Client: The target is the PPC domain-containing protein from Reinekea sp., and the binder is a nanobody. What chemical problem does this site pose?

Consultant: It asks one surface to satisfy several kinds of chemistry at once. Greasy and aromatic side chains (Tyr5, Leu17, Leu81, Leu83, Tyr85, Phe86) lie beside polar and acidic ones (Gln13, Ser14, Asp15, Glu80). Strand and loop backbone is also exposed, and it offers hydrogen bonds to whatever lies alongside. A binder has to cover the greasy part without stranding charge or polar groups.

Client: Here are the two sequences, each numbered sequentially along its own chain.

Target: QELHYGPVPIAMQSDFLASITGTHDADLYVRFSSSPSTTSYDCRPYNSGSLETCALTAPAGTSSAYVMVRGYSAQASDFELTLTYFPE

Starting nanobody: QVQLQESGGGLVQAGGSLRLSCAASGSISSDYPMGWYRQAPGKEREFVAGIYDYRSTSYADSVKGRFTISRDNDTVYLQMNSLKPEDTAVYYCAAIYVRLSRRPRELGYWGQGTQVTVSS

In silico complex, binder last:
């Protein structure tokens, strides 16, 4: 299943941080300017441990970020997604 | 409720330095991102610098190497060196948005601004 979030209005050249914690094998995908897919993303972390994080800097000319949470049982109640960013 | 108050603006010659301060009048978690924006007359407000947790910083390309953001609890600073006339603007402090998927919470606070004028 895929849960999509965005567009998130962000200031270009600022850092965008997305973190996910949860009880299951949910994967985090982040992409600037359009929705990510399993083959199109700017960040898909492979961190060890229970916390997955994307820390990215928005390029010049970028005003939005999109986030996808994907997994076998990826439901909004199964994880906590935190976005830390500077708005446009 | 948080109120942000900027200080340290003023008139300076090109090549000079200024240090801006932004004090929060309430309790802000050290995990709240804080940052600076600026707006020159007739232009859109633009991001200048941000700091997340005392060490994770980001800068607009136009100020990298010249400006340094730092944080001491609820006070954020912007050290501005090698100032150029193009840096002339009103500088705004902001305490940044945080969104949680289970309980969406967006916190955004802006200061009133402090004028920086760089003479050639």
């Amino acid at each position: 299943q895929e849960l999509h979030y965005g567009p998130v209005p962000i200031a270009m050249q600022s850092d965008f941080l997305a973190s996910i914690t949860g009880t299951h094998d949910a994967d985090l995908y982040v992409r600037f300017s359009s929705s990510p897919s399993t083959t199109s993303y700017d960040c898909r972390p492979y961190n060890s441990g229970s916390l997955e994080t994307c820390a990215l800097t928005a390029p010049a000319g970028t005003s939005s970020a999109y986030v996808m949470v994907r997994g076998y049982s990826a439901q909004a109640s199964d994880f906590e997604l935190t976005l830390t960013y500077f708005p446009e | 409720q948080v109120q942000l108050q900027e200080s340290g603006g003023g008139l300076v010659q090109a090549g000079g330095s200024l240090r801006l301060s932004c004090a929060a009048s309430g309790s802000i978690s050290s995990d709240y991102p804080m940052g600076w924006y600026r707006q020159a007359p007739g232009k859109e407000r633009e991001f200048v610098a941000g700091i997340y947790d005392y060490r994770s910083t980001s800068y607009a390309d136009s100020v990298k190497g010249r400006f340094t953001i730092s944080r001491d609890n609820d006070t954020v600073y912007l050290q501005m060196n090698s100032l150029k006339p193009e840096d002339t603007a009103v500088y705004y402090c902001a305490a940044i948005y945080v969104r949680l998927s289970r309980r969406p919470r967006e916190l955004g606070y802006w200061g009133q601004g402090t004028q920086v004028t760089v003479s050639s």

Consultant: One caution covers all that follows: the structures and the outcomes alike are computed, and none of them is an experimental measurement.

In the starting model, the nanobody's framework residues Tyr37 and Phe47 lie against the target's Phe86. Asp61 hydrogen-bonds to Gln13. Pro33 in CDR1 and Tyr52 in CDR2 cover Thr84 and Phe86, while Ile96 in CDR3 rests on Pro87.

Client: The first round combines p.Tyr52Ile+p.Leu100Ile+p.Arg102Gly, one substitution in CDR2 and two in CDR3. Is this variant predicted to bind the target less well than the starting design?

Consultant: No; better binding is predicted, and all three substitutions carry forward. Tyr52's side chain hydrogen-bonds to the backbone of Asp15 and also covers Thr84 and Phe86; Ile52 gives up the hydrogen bond but keeps those two neighbors. Leu100 only grazes the target, whereas Ile100 nestles against Tyr5, Leu81 and Leu83 and pairs backbone to backbone with Leu81. Arg102 loses its side-chain hydrogen bond to the backbone of Ser77, and Gly102 just brushes Ala76. The greasy contacts at position 100 may outweigh the lost polar ones, but the three changes arrive together, so none can claim the credit.

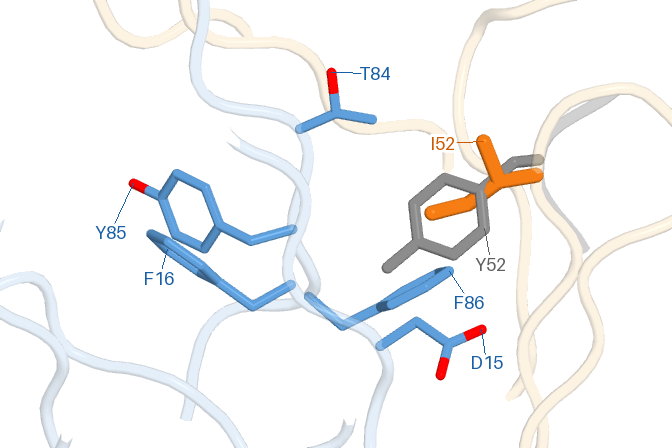
Close-up of p.Tyr52Ile, with the old side chain in gray, the new one in orange and the target's Asp15, Phe16, Thr84, Tyr85 and Phe86 in blue. These views use one predicted model apiece and draw its polar contacts as dashes; a bond that most other predictions lack is treated as absent in the text.

Client: Next is p.Ile96His+p.Arg105Lys, both in CDR3. Label the variant as gain, loss or neutral with respect to predicted binding.

Consultant: Neutral, by prediction, so the running best stays as it is. Ile96 sits against Pro87; His96 keeps that contact and adds Tyr85. Position 105 has no lasting contact with the target as either arginine or lysine. Ser101 also picks up contacts with Ala76 and Phe79 and a side-chain hydrogen bond to the backbone of Leu81. The contacts do not explain why these additions bring no expected benefit.

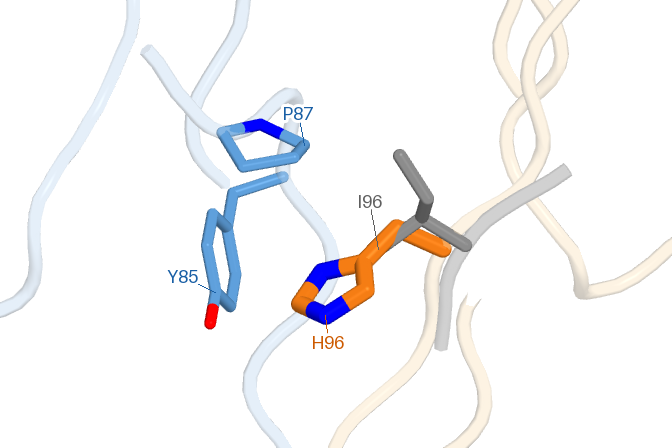
Close-up of p.Ile96His beside the target's Tyr85 and Pro87.

Client: Evaluate how p.Arg99Lys, in CDR3, affects this binder compared with the running best.

Consultant: It probably matches the running best, which is kept. Arg99 lies along the target's Glu80 and forms a salt bridge with it, and Lys99 does both as well. The likely reason is simple: the positive charge is preserved opposite a negative one.

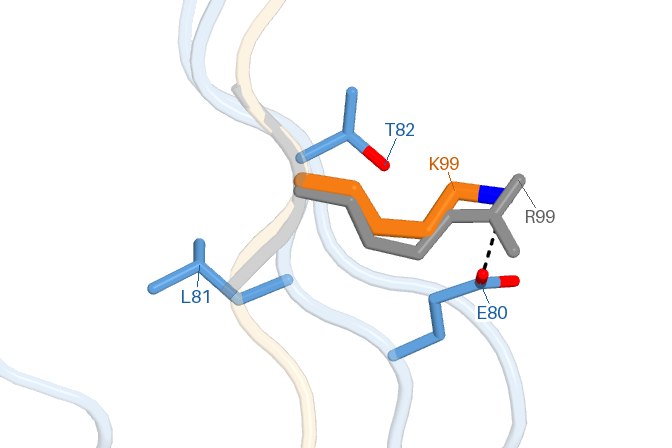
Close-up of p.Arg99Lys near the target's Glu80, Leu81 and Thr82.

Client: Is the p.Tyr97Phe variant, also in CDR3, predicted to bind the target less well than the running best?

Consultant: No, comparable binding is predicted, and the running best does not change. Tyr97 rests against Thr82, and so does Phe97. The substitution removes only a hydroxyl, which has no hydrogen bond to the target in the model, so little is probably lost. Ser101 gains a side-chain hydrogen bond to the backbone of Leu81, with no visible effect on the prediction.

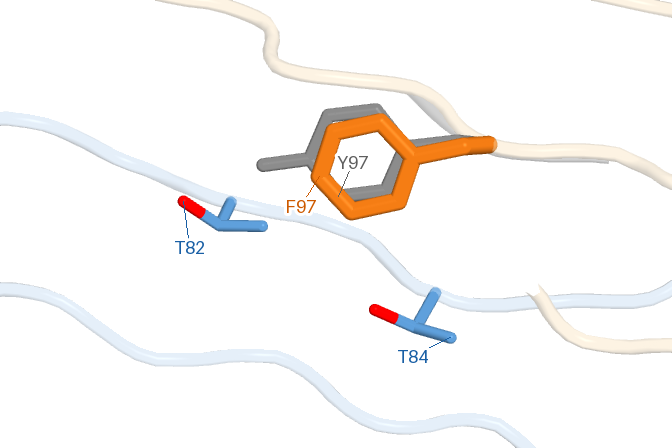
Close-up of p.Tyr97Phe with the target's Thr82 and Thr84.

Client: Now p.Pro33Ala, in CDR1. Gain, loss or neutral with respect to predicted binding?

Consultant: Gain, as predicted, and Ala33 joins the running best. Pro33 touches Thr84 and Phe86; Ala33 touches both and reaches Tyr85 too. Around it, the backbone of Asp31 hydrogen-bonds to Thr84, Ser56 hydrogen-bonds to Asp15, and Ser101 meets Phe79. This is a single substitution, so the expected improvement belongs to it. A plausible reason is that the smaller side chain lets the surrounding loops settle more closely on the target.

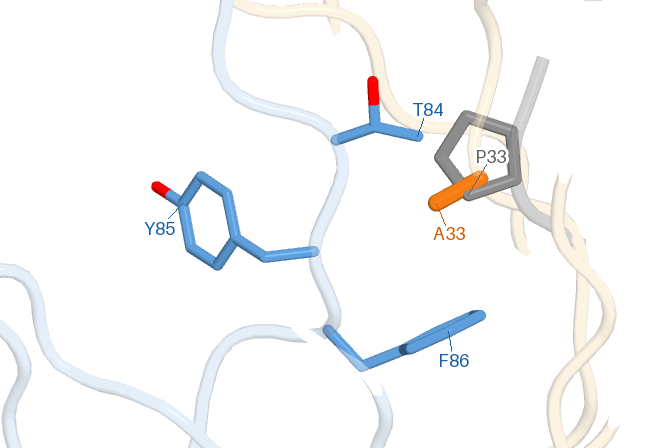
Close-up of p.Pro33Ala with the target's Thr84, Tyr85 and Phe86.

Client: Position 33 again, this time p.Ala33Val. How does it affect the binder compared with the running best?

Consultant: It probably underperforms the running best by a wide margin, so Ala33 stays. Val33 still meets Thr84 and Phe86 but loses Tyr85. The backbone hydrogen bond from Asp31 to Thr84 disappears, as does Ser58's contact with Asp15, while Tyr37 gains one with Pro87. The added bulk seems to be more than this tight spot can take, which is consistent with alanine's predicted advantage over proline.

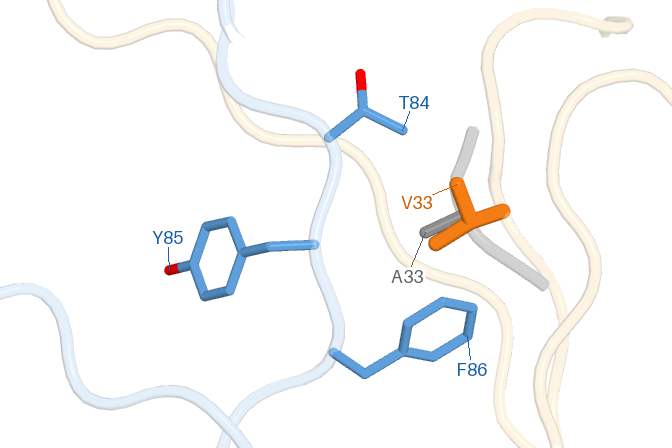
Close-up of p.Ala33Val with the target's Thr84, Tyr85 and Phe86.

Client: The next round is p.Met34Leu+p.Gly35Ala+p.Ser58Thr, two substitutions in CDR1 and one in CDR2. Is the predicted outcome weaker binding than the running best?

Consultant: Yes, weaker binding is predicted, and none of the three is kept. Position 34 only skims Phe86 before and after. Gly35 does the same, but Ala35 presses against it. Thr58 keeps Ser58's contact with Ser14 and its side-chain hydrogen bond to the backbone of Asp15, but no longer lies against Asp15 itself. Nearby, Phe47 loses Ser14, Ser56 loses its hydrogen bond to Asp15, and Asp61 loses a backbone hydrogen bond to Gln13. Extra bulk may be disturbing these neighbors, though the round cannot say which substitution is responsible.

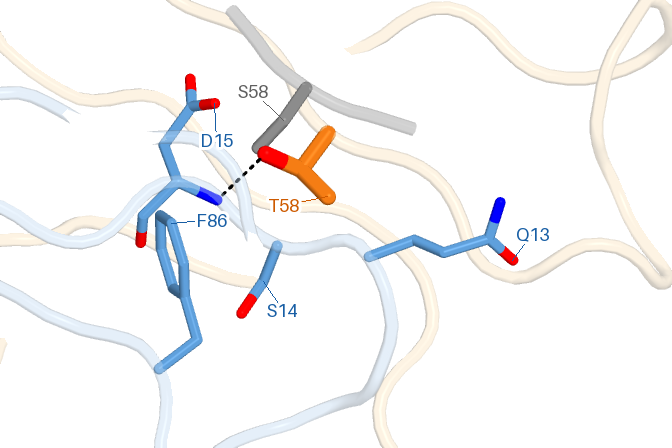
Close-up of p.Ser58Thr with the target's Gln13, Ser14, Asp15 and Phe86.

Client: Then comes p.Asp53Ser+p.Ile96His, in CDR2 and CDR3. Label it gain, loss or neutral.

Consultant: Gain, by prediction, and both substitutions carry forward. Asp53 has no stable partner on the target, while Ser53 lightly meets Leu17. His96 replaces Ile96's contact with Pro87 by contacts with both Tyr85 and Pro87, plus a side-chain hydrogen bond to the backbone of Tyr85. Elsewhere, Ile52 reaches Leu17, Asp31 reaches Thr82 and Arg99 hydrogen-bonds to Thr82. In exchange, Tyr97 loses its contact with Thr82, and Ser101 loses both its contact with Phe79 and its hydrogen bond there. Removing a negative charge near greasy Leu17 may help. Still, His96 came out neutral earlier, alongside Lys105 and with Pro33 in place, so the credit stays shared.

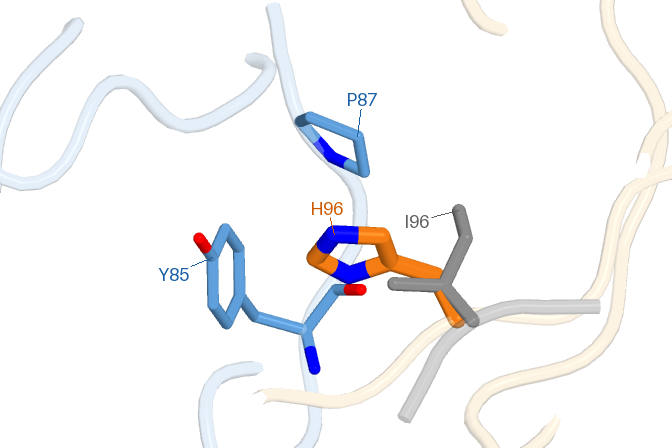
Close-up of p.Ile96His with the target's Tyr85 and Pro87.

Client: Evaluate p.Ser58Pro, in CDR2, against the running best.

Consultant: It probably underperforms the running best, so Ser58 remains. Ser58 touches Ser14, and its side chain hydrogen-bonds to the backbone of Asp15. Pro58 loses both and leans on the target's Thr57 instead, while Asp61 gives up its contact with Gln13. A proline side chain cannot hydrogen-bond, which likely accounts for part of the predicted loss.

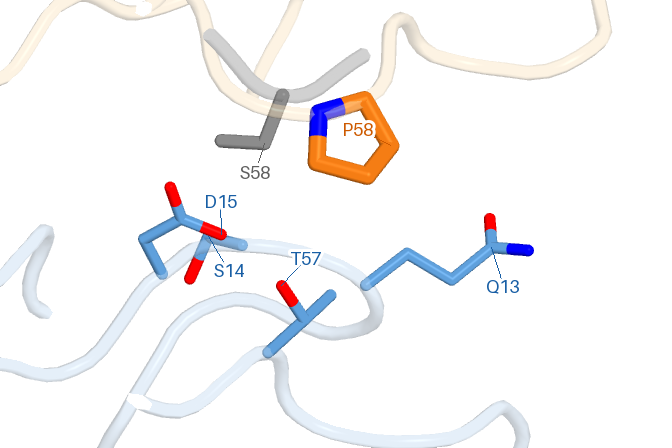
Close-up of p.Ser58Pro with the target's Gln13, Ser14, Asp15 and Thr57.

Client: Is p.Ile100Tyr, in CDR3, predicted to bind less well than the running best?

Consultant: No, comparable binding is predicted, and Ile100 is retained. Ile100 covers Tyr5 and Leu81 and pairs backbone to backbone with Leu81. Tyr100 keeps all of that and adds Leu83. The patch is greasy and partly aromatic, so it can probably accept either side chain.

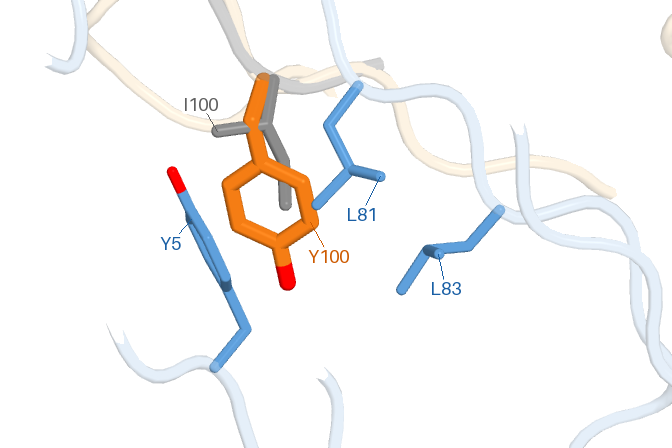
Close-up of p.Ile100Tyr with the target's Tyr5, Leu81 and Leu83.

Client: Position 97 returns with p.Tyr97Leu. Gain, loss or neutral?

Consultant: Gain, as predicted, and Leu97 enters the running best. The contacts do not show why. Tyr97 has only fleeting contact with Thr82, Leu83 and Thr84, and Leu97 has the same. Two neighboring contacts even vanish, Asp31 with Thr82 and Arg99 with Glu80, although Arg99 keeps its salt bridge to Glu80. Since this substitution is made alone, the expected improvement is its own, but the cause stays open.

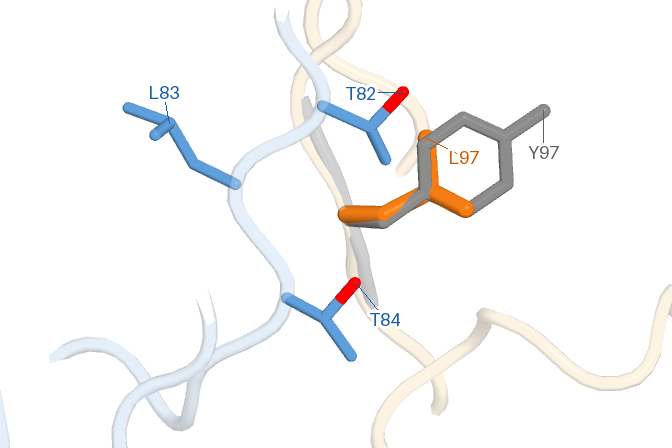
Close-up of p.Tyr97Leu with the target's Thr82, Leu83 and Thr84.

Client: How does p.Asp31Glu+p.Ser56Phe, in CDR1 and CDR2, compare with the running best?

Consultant: It probably matches the running best, which is unchanged. Residue 31 hydrogen-bonds to Thr84 through its backbone, and that survives the switch to glutamate, as one would expect when the side chain is not involved. Ser56 loses its hydrogen bond to Asp15, and Phe56 merely skirts that residue. That hydrogen bond may therefore be worth little, though a paired round cannot exclude two effects canceling.

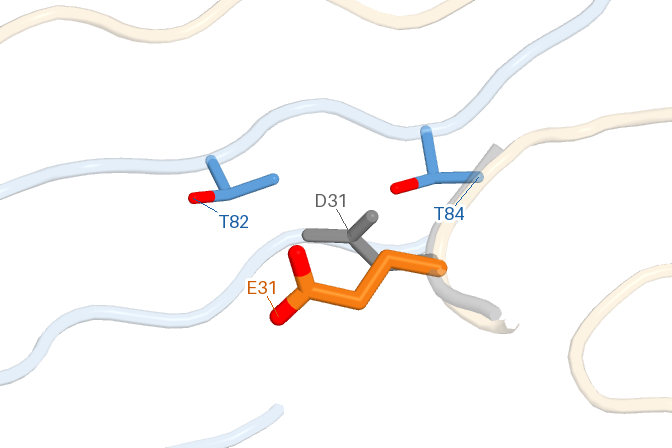
Close-up of p.Asp31Glu with the target's Thr82 and Thr84.

Client: Is the p.Arg99Ile variant predicted to bind less well than the running best?

Consultant: No, comparable binding is predicted, and Arg99 stays. Arg99 has a salt bridge with Glu80 and a hydrogen bond to Thr82. Ile99 has neither, and simply lies against Glu80. Perhaps the charged pair gains little overall because both partners must give up water to meet. That also fits lysine's neutral result here.

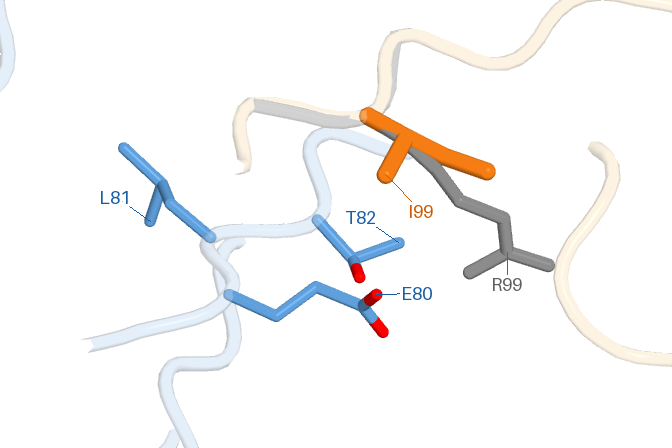
Close-up of p.Arg99Ile with the target's Glu80, Leu81 and Thr82.

Client: Label p.Tyr54Asn, in CDR2, as gain, loss or neutral.

Consultant: Neutral, by prediction, with no change to the running best. Neither Tyr54 nor Asn54 holds a lasting contact with the target, which probably explains the result. Arg99 gains contact with Glu80, without a visible benefit.

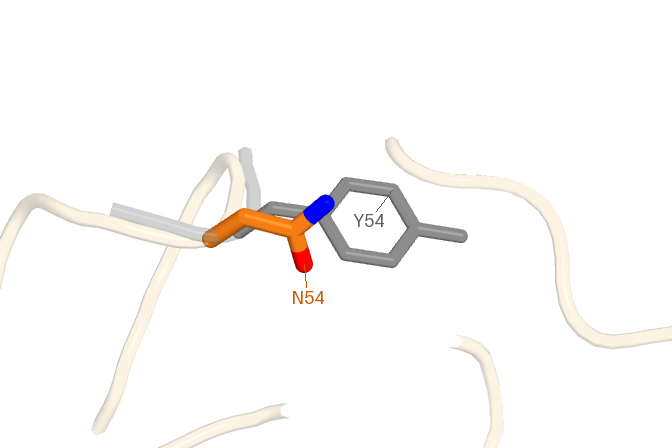
Close-up of p.Tyr54Asn, where no target residue is close enough to be drawn.

Client: Evaluate p.Tyr32Asn+p.Arg99Ile, in CDR1 and CDR3, against the running best.

Consultant: It probably underperforms the running best, and neither substitution is adopted. Ile99 again trades the salt bridge and hydrogen bond for contact with Glu80, a change predicted to be neutral on its own. Suspicion therefore falls on Asn32, or on the pairing. Yet Tyr32 and Asn32 touch Thr84 equally lightly, and Leu97 even gains contacts with Thr82 and Thr84. The interface does not explain the loss; the missing aromatic ring may matter within the nanobody itself.

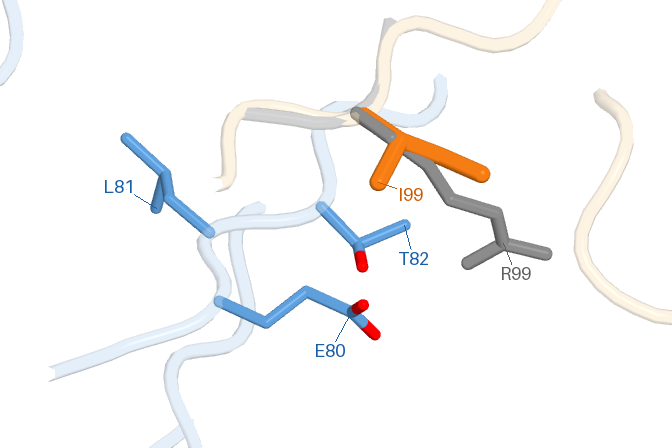
Close-up of p.Arg99Ile with the target's Glu80, Leu81 and Thr82.

Client: The next round places p.Gly50Glu+p.Ile52Val+p.Ser58Asp in and around CDR2. Is the predicted outcome weaker binding than the running best?

Consultant: Yes, much weaker binding is predicted, and all three are dropped. Gly50 only grazes Phe86. Glu50 lies against it and hydrogen-bonds through its side chain to the backbone of Asp15, but brings a negative charge close to that acidic residue. Ile52 spans Asp15, Leu17, Thr84 and Phe86; Val52 keeps only Leu17. Asp58 loses Ser58's hydrogen bond to the backbone of Asp15. Phe47 also lets go of Ala11 and Ser14, and Asp61 loses its side-chain hydrogen bond to Gln13, while Pro104 gains Tyr5. Repulsion between like charges is a likely contributor, but the three effects cannot be separated.

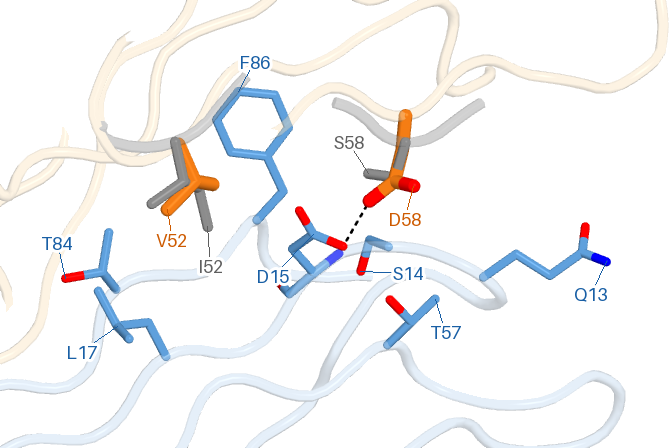
Close-up of p.Ile52Val and p.Ser58Asp with the target's Gln13, Ser14, Asp15, Leu17, Thr57, Thr84 and Phe86.

Client: Now p.Asp31Leu+p.Arg55Gly+p.Arg99Ile, spread over all three CDRs. Gain, loss or neutral?

Consultant: Neutral, as predicted, so the running best holds. Leu31 keeps the backbone hydrogen bond to Thr84, and position 55 has no lasting target contact either way. Ile99 loses the salt bridge and hydrogen bond but stays against Glu80. Tyr54 gains Leu17, and Leu97 gains Thr82. The result probably reflects how little these three side chains contribute, since the one main-chain bond among them is preserved.

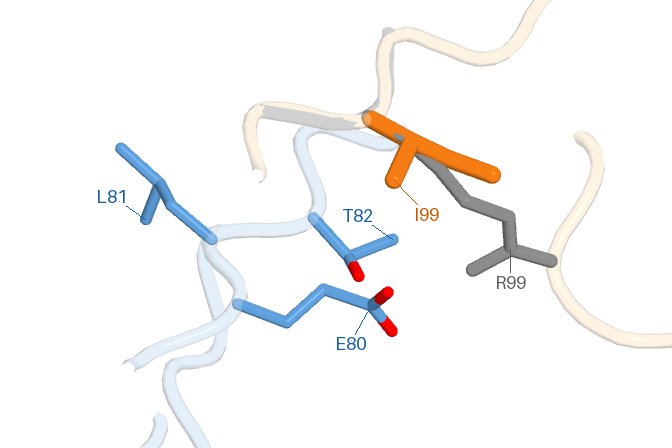
Close-up of p.Arg99Ile with the target's Glu80, Leu81 and Thr82.

Client: How does p.Ile100Pro compare with the running best?

Consultant: It probably underperforms the running best, and Ile100 is kept. Pro100 still covers Tyr5 and Leu81, and adds Leu83, but the backbone pairing with Leu81 is gone. Arg99 gains contacts with Glu80 and Thr82, and Ser101 a side-chain hydrogen bond to the backbone of Phe79, apparently without making up the difference. Proline has no backbone N–H, which likely costs it that pairing; tyrosine kept the pairing and was predicted to be neutral.

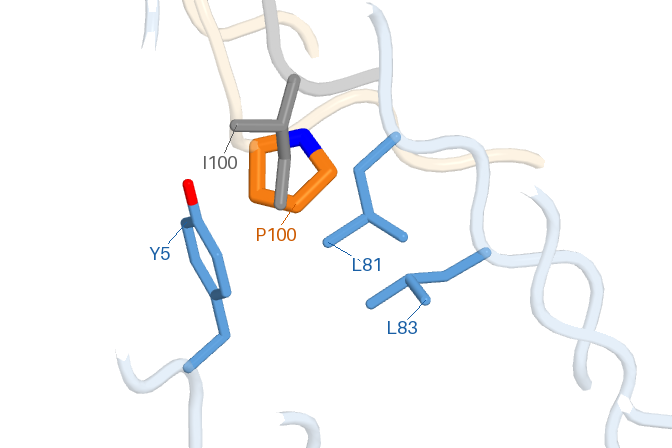
Close-up of p.Ile100Pro with the target's Tyr5, Leu81 and Leu83.

Client: And p.Ser29Asp, in CDR1: is the predicted outcome weaker binding than the running best?

Consultant: No, comparable binding is predicted, and Ser29 stays. Neither residue has a lasting contact with the target, so the new charge probably sits too far from the site to matter.

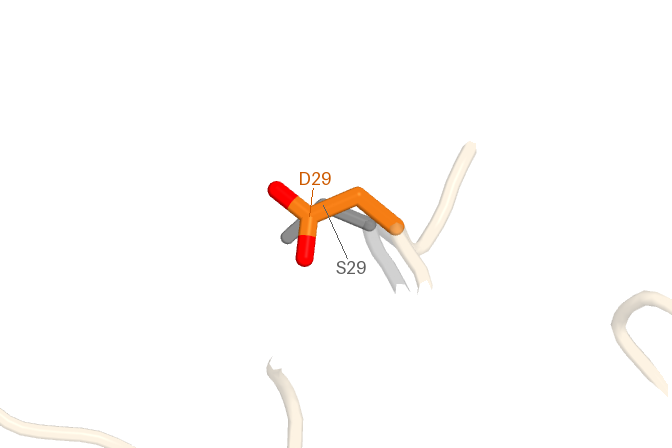
Close-up of p.Ser29Asp, where no target residue is close enough to be drawn.

Client: That is the last round. Which design stands as the overall best?

Consultant: The one reached with p.Tyr97Leu. Relative to the start it carries p.Pro33Ala, p.Tyr52Ile, p.Asp53Ser, p.Ile96His, p.Tyr97Leu, p.Leu100Ile and p.Arg102Gly, and it is predicted to bind far better than the starting design.

Final nanobody: QVQLQESGGGLVQAGGSLRLSCAASGSISSDYAMGWYRQAPGKEREFVAGIISYRSTSYADSVKGRFTISRDNDTVYLQMNSLKPEDTAVYYCAAHLVRISGRPRELGYWGQGTQVTVSS

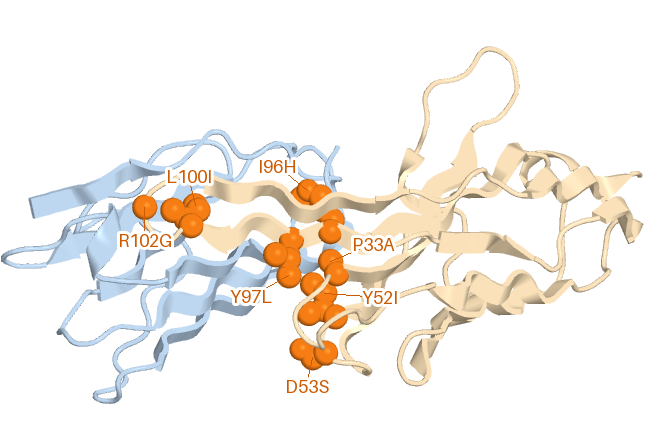
The whole final complex, with the target in pale blue, the nanobody in pale orange and the side chains that differ from the start as orange spheres.

Client: What, then, does this target want from a binder?

Consultant: The predictions favor a close, mostly greasy fit, held by backbone hydrogen bonds along the strand. Position 33, facing Thr84, Tyr85 and Phe86, calls for a small side chain: alanine is favored over proline, and valine is strongly disfavored. Position 100 wants a greasy or aromatic residue against Tyr5 and Leu81 that also preserves the backbone pairing, so isoleucine and tyrosine suit it and proline does not.

Position 58 favors serine, which hydrogen-bonds to the backbone of Asp15. Proline there is predicted to be worse; threonine and aspartate appear only in losing combinations, so the case against them is weaker. Isoleucine at 52, serine at 53, histidine at 96 and glycine at 102 all belong to the best design, but each arrived in company, so their separate worth is unproven. Leucine at 97 is favored on its own, for reasons the contacts leave unclear. Tyr37, Phe47 and Asp61 hold Phe86, Pro87, Ser14 and Gln13 in the final model, though no round tests them directly.

Other positions look forgiving. At 99, arginine, lysine and isoleucine are predicted to be equivalent, so the salt bridge to Glu80 appears optional. At 31, the backbone does the work, and the side chain seems free to vary.

As for what to avoid, the predictions warn against bulk at 33 and proline at 58 or 100. They also advise caution about adding negative charge beside Asp15, and about replacing Tyr32, even though its contact with the target is slight.